Designing a minibinder against a DUF1653 domain-containing protein

The surface covered by this binder, on a DUF1653 domain-containing protein from Microbacterium, spans several strands and a neighboring stretch of loop and short helix. It mixes exposed leucines and valines with polar and acidic side chains.

Target sequence: MGLPSGAQGGSHRRREDNMDRVIDPRFESRQVTDDEWLIVDHRYGPNDLRGTVACVYRVEDGVVDVVWLRDLPLAGCYQTVFDVLEDIRRFYVHEEHKHLHAV

The starting binder, a helical protein of 85 residues: MREMLREIATGKLTMPQLIKATFDLLLVIQEKIDAGKRELKPEMMSILKSLRSYLKADPEIRNNSDIQIALEFIENLIGRVRAMN

The two are predicted to dock like this:
């Protein structure tokens, strides 16, 4: 993984991508336990700590808490891990547009 | 780096705080390795081994899945520090 298992390169249930090329699925949630996910950034290799974005924990149905490993100005609580991913993706799309228009 | 280890080792951090502080320290060490800071090799090794021992000492800490991920990064970083010229 980036450890050898950080990529979970042999993980049985994961497949790298079988979605027919969603171009650049930069951010991915990897389920670590029944109630925990790690958000990774695929722009970094599996042994690169910069690729660890957040730990996400289910605290009850419809509520997840976030421990941000990357300093992002985003919320600390969401309804689902997919909402966390969506917010991260939205943040980086917005930052990219801001960079292009601000000189 | 040592101040960050000291804060981790107080036993006062909640699990989320411990996870954040651990990954922060590992990132700093990774940055020093990437920058080729060979003069820091003994300090980085000492800190990595101490952090590993601390994280492994308490079953509730070492059995946490994010701590296990951090421990894997620690082993990788130890190998990288040993390989520094």
């Amino acid at each position: 993984m980036g450890l050898p298992s950080g990529a979970q390169g042999g993980s049985h249930r994961r497949r790298e991508d079988n979605m027919d090329r969603v171009i650049d699925p930069r951010f991915e949630s990897r389920q670590v336990t029944d109630d925990e996910w790690l958000i990774v950034d695929h722009r970094y290799g599996p042994n690169d700590l910069r690729g660890t974005v957040a730990c996400v924990y289910r605290v009850e149905d419809g509520v997840v808490d976030v421990v941000w490993l990357r300093d992002l100005p985003l919320a600390g609580c969401y309804q689902t891990v997919f909402d966390v991913l969506e917010d991260i993706r939205r943040f980086y799309v917005h930052e990219e547009h801001k960079h292009l228009h601000a000189v | 780096m040592r101040e960050m280890l000291r804060e981790i080792a107080t036993g006062k951090l909640t699990m989320p705080q411990l996870i954040k502080a651990t990954f922060d320290l590992l990132l700093v060490i990774q940055e020093k390795i990437d920058a080729g800071k060979r003069e820091l090799k003994p300090e980085m090794m000492s800190i990595l081994k101490s952090l590993r021992s601390y994280l492994k000492a308490d079953p509730e800490i070492r059995n946490n899945s994010d701590i296990q991920i951090a421990l894997e990064f620690i082993e990788n970083l130890i190998g990288r520090v040993r390989a520094m010229n």

Every structure and every effect on binding described here was predicted by computation, and none was measured.

Round 1 made the edit F73H in the binder's fifth helix, where the phenylalanine lay against target N47, L49 and T52. Computed binding went down, and the edit was dropped. The variant could not be placed reliably on the target. Histidine is smaller and more polar, so it probably covered L49 less well.

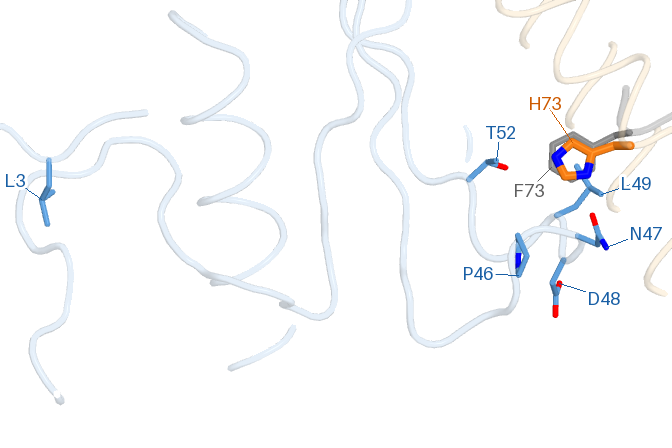
F73H beside target N47, L49 and T52, with the old side chain gray, the new one orange and target residues blue. In every panel, a dashed line is a polar contact in that particular model; the text counts only contacts that most of the models share.

Round 2 tried K20I in the binder's second helix, replacing a lysine that hydrogen-bonded to the backbone of target L69. The predicted effect was strongly negative. No dependable arrangement emerged, perhaps because an isoleucine side chain cannot donate a hydrogen bond.

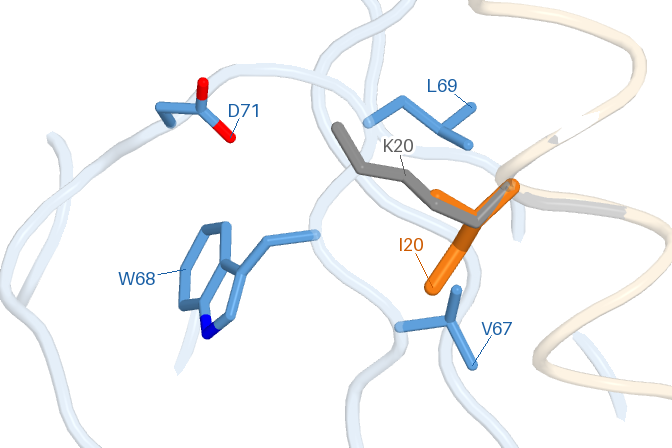
K20I, overlaid on the earlier design's pose, near target V67, L69 and D71.

Round 3 changed the same lysine with K20N and added E72Q, at a fifth-helix position with no lasting target contact. Computed binding fell far below that of the starting design, which stayed in place. The new contacts were uncertain. Asparagine may be too short to stand in for lysine, though the edits were not separated.

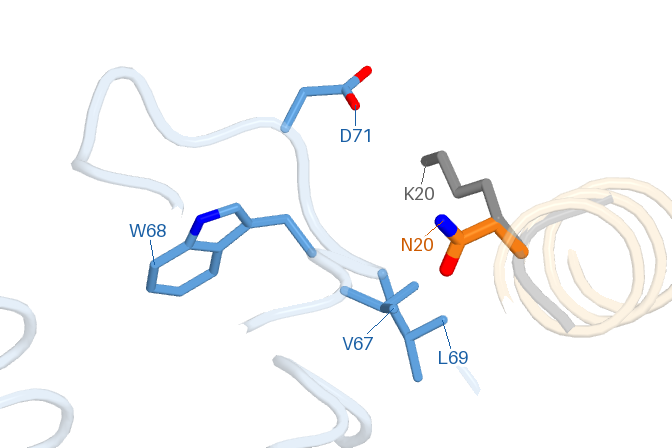
K20N, overlaid on the earlier pose, near target V67, L69 and D71.

Round 4 paired E72H with P16S, which replaced a second-helix proline resting on target V67. Computed binding went up sharply, making this the best design so far. Binder S16 only grazed V67, while H72 gained a hydrogen bond to target N47. That bond may have anchored the target's loop, or serine may have suited the helix better; neither edit can take sole credit.

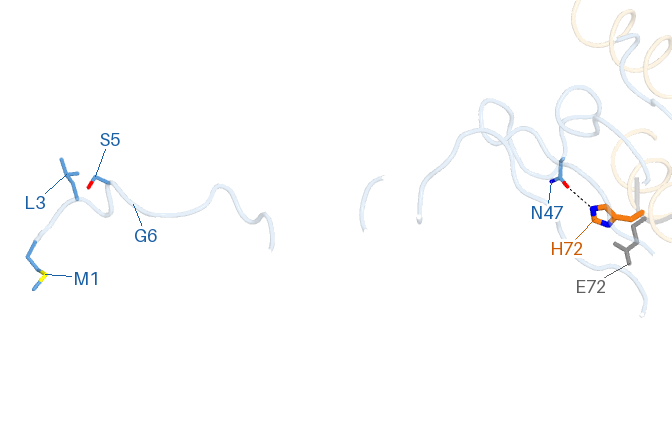
E72H with target N47 and the nearby M1, L3, S5 and G6.

With both edits carried forward, round 5 tested L27W, at a second-helix leucine touching target L49. The predicted effect was large and negative, so leucine stayed. The complex could not be modelled with confidence, but tryptophan was plausibly too bulky for the space around L49.

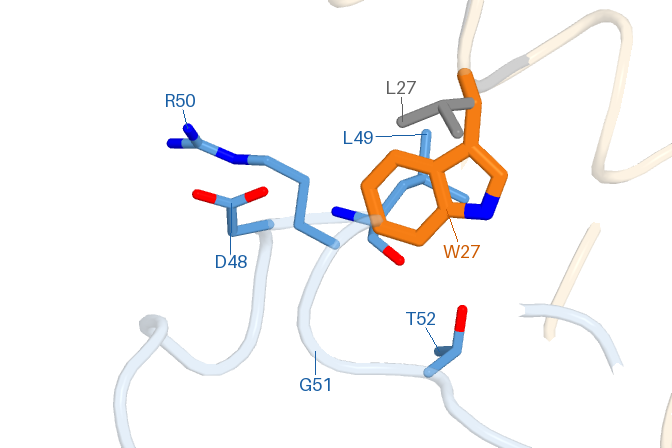
L27W, superimposed on the earlier pose, beside target D48, L49 and R50.

In round 6, I69V shortened a fifth-helix isoleucine that sat against target V32. Computed binding dropped steeply, and the edit was discarded. The valine made only glancing contact with target L38. Losing a single methyl group apparently left it too short to pack well on the strands.

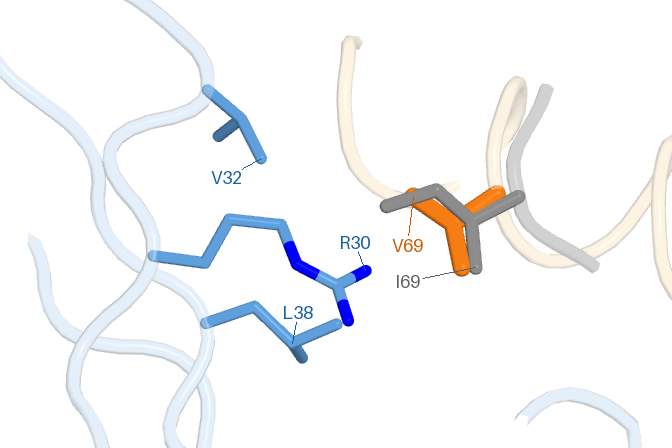
I69V among target R30, V32 and L38.

Round 7 combined L26I, at a second-helix leucine contacting target L49, with N76P, at a fifth-helix asparagine lying against target N47. The pair had a strongly negative predicted effect and was set aside. No trustworthy placement resulted. Proline can disrupt a helix, and isoleucine branches closer to the backbone than leucine, so either could have been responsible.

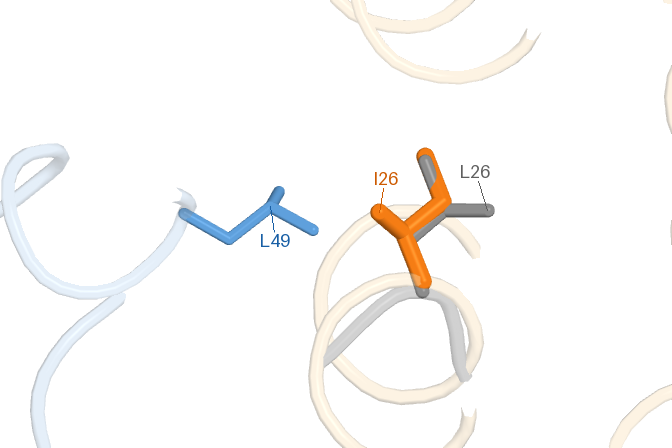
L26I, overlaid on the earlier pose, next to target L49.

Round 8 brought D34Q and H72Q. Binder D34, in the second helix, just brushed target R50, while H72 held the hydrogen bond to target N47. Computed binding went far down, and neither edit was kept. The geometry was unresolved. Loss of the histidine's bond is a reasonable guess, although D34Q may have contributed.

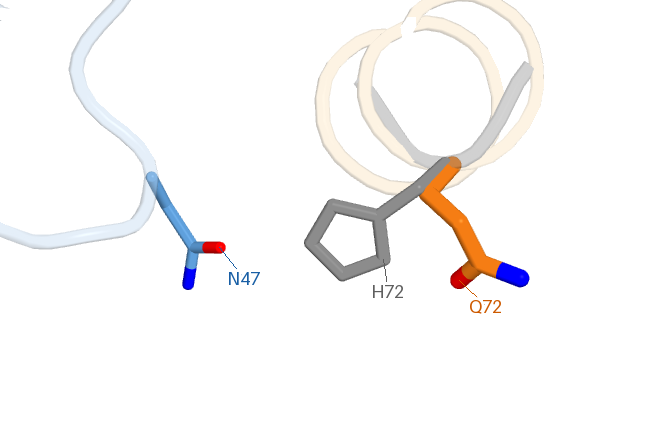
H72Q, superimposed on the earlier pose, next to target N47.

Round 9 tested Q30H. This second-helix glutamine packed against target D48 and L49, hydrogen-bonding to D48 and to the backbone of L49. The predicted effect was heavily negative, and glutamine remained. No reliable contacts could be read, but a rigid ring probably could not reproduce the bonds of a flexible amide that both donates and accepts.

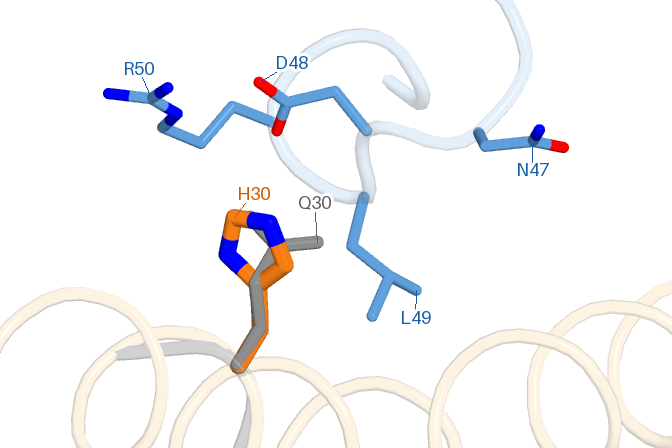
Q30H, overlaid on the earlier pose, with target D48, L49 and R50.

Round 10 joined F23Y to D66E. Binder F23, in the second helix, covered target L49, T52 and L69. Binder D66, in the fifth, hydrogen-bonded to target Y57 and sat near the similarly charged E36. Computed binding went down, and both edits were dropped. Y23 kept the same partners, and E66 kept the bond while adding packing on target C55 and Y57. However, its charge stayed near E36, and binder I69 lost its contact with target V32, which may have outweighed the added packing.

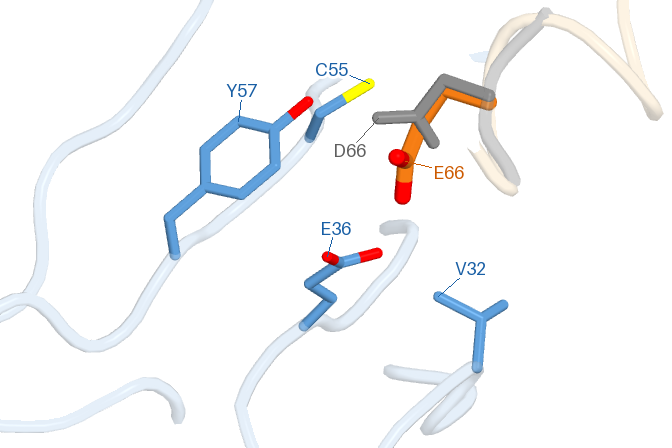
D66E among target V32, E36, C55 and Y57.

Round 11 made L26V, shortening the leucine on target L49, and D66N, neutralizing the aspartate near target E36. The predicted effect was strongly negative, leaving the best design so far unchanged. The variant's position on the target was uncertain. Valine may have fallen short of L49, masking any benefit from removing the charge.

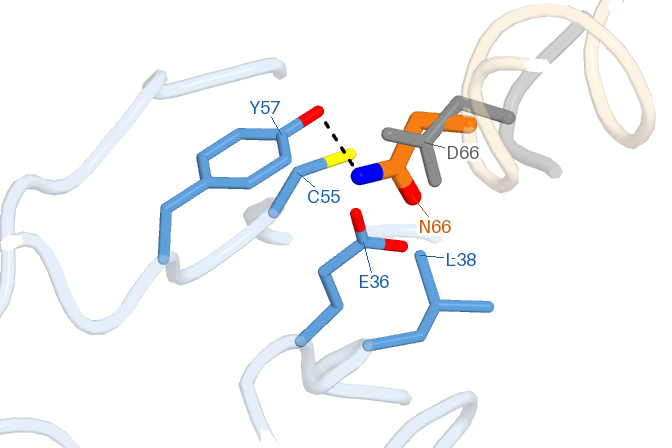
D66N with target E36, L38, C55 and Y57.

Round 12 tried K20F. In the best design so far, this lysine formed a salt bridge with target D71. Computed binding fell sharply, so lysine stayed. Again the modelling gave no convincing complex. Together with the isoleucine and asparagine variants, this suggested a need for a long, positively charged side chain.

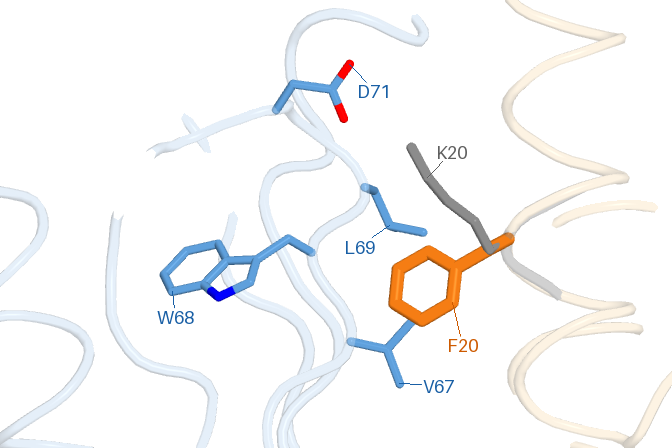
K20F, overlaid on the earlier pose, near target V67, L69 and D71.

In round 13, I69Q put an amide in place of the binder isoleucine touching target V32. A large negative predicted effect ruled it out. Its contacts could not be established, but a polar group was probably a poor match for this hydrophobic spot.

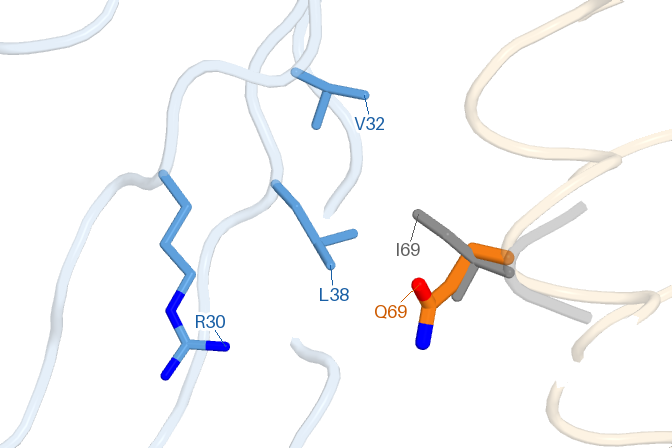
I69Q among target R30, V32 and L38.

Round 14 made F73Q, removing the binder ring that lay on target N47, L49 and T52. Computed binding went down by a wide margin, and phenylalanine was retained. As with histidine, no secure placement emerged. Both results pointed toward a large nonpolar ring here.

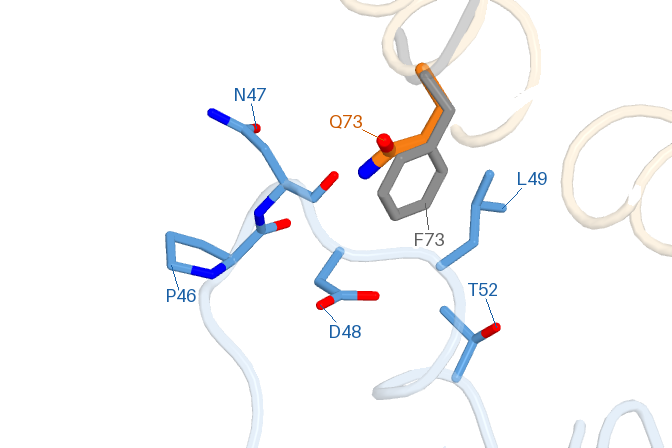
F73Q, superimposed on the earlier pose, beside target N47, L49 and T52.

Round 15 tested D66H alone, replacing the aspartate that bonded to target Y57 and lay close to E36. The predicted effect was positive, and this became the best design so far. H66 kept the Y57 bond, added one to the backbone of target W37, and packed against target V32, E36, C55 and Y57. Binder I69 shifted from target V32 to L38. Relief of charge repulsion and the ring's broader contact probably both helped.

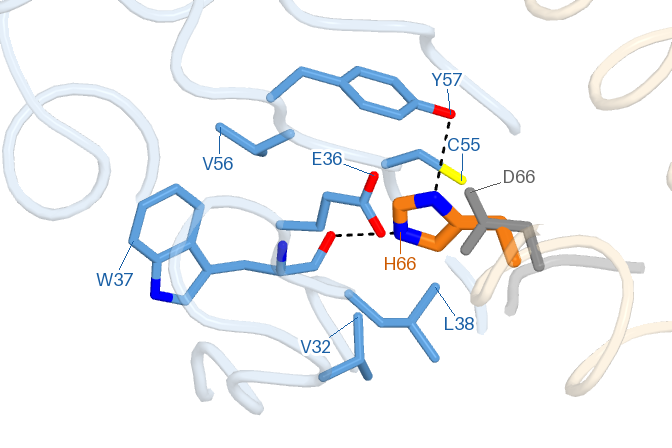
D66H among target V32, E36, W37, C55 and Y57.

Building on that, round 16 made S65G, at a fifth-helix serine that touched target V32 and hydrogen-bonded to E36. Computed binding went up, and the edit was kept. G65 bonded to E36 through its backbone, and binder N64 gained a bond to E36 too. Binder I19 now met target C55, and I69 regained V32. Removing the side chain may have let the binder settle closer to the strands.

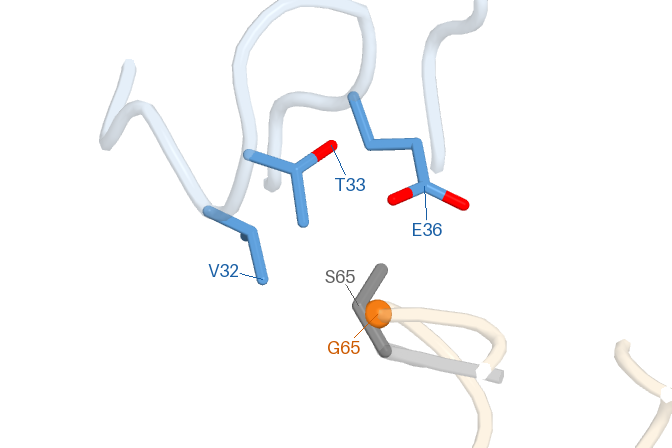
S65G beside target V32, T33 and E36.

The best design overall carried P16S, S65G, D66H and E72H. Its computed binding was far above that of the start, and its interface was predicted with confidence.

Final sequence: MREMLREIATGKLTMSQLIKATFDLLLVIQEKIDAGKRELKPEMMSILKSLRSYLKADPEIRNNGHIQIALHFIENLIGRVRAMN

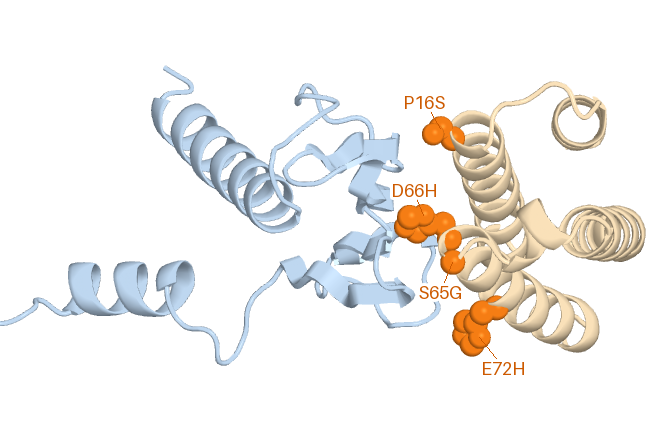
The whole final complex, with the target pale blue, the binder pale orange and side chains that differ from the start as orange spheres.

On this target, the predictions favored surrounding L49 with the binder's hydrophobic F23, L26, L27 and F73. Beside them, binder Q30 supplied hydrogen bonds to target D48 and the L49 backbone, and binder N76 rested on target N47. Over the strands, they favored isoleucine at binder position 69 to reach target V32 and L38, histidine at 66 to pack on target E36 and C55 and bond to the W37 backbone, and glycine at 65, which joined binder N64 in bonding to E36. They also favored lysine at binder position 20 and the pairing of S16 with H72, although none of these held a steady contact in the final model, so contacts explain their value only partly.

The predictions argued against polar replacements at binder positions 69 and 73, a shorter side chain at 69, great bulk at 27, histidine at 30, and an acid at 66 facing target E36. Isoleucine or valine at 26 and proline at 76 also looked unfavorable, but each was tried only alongside another edit.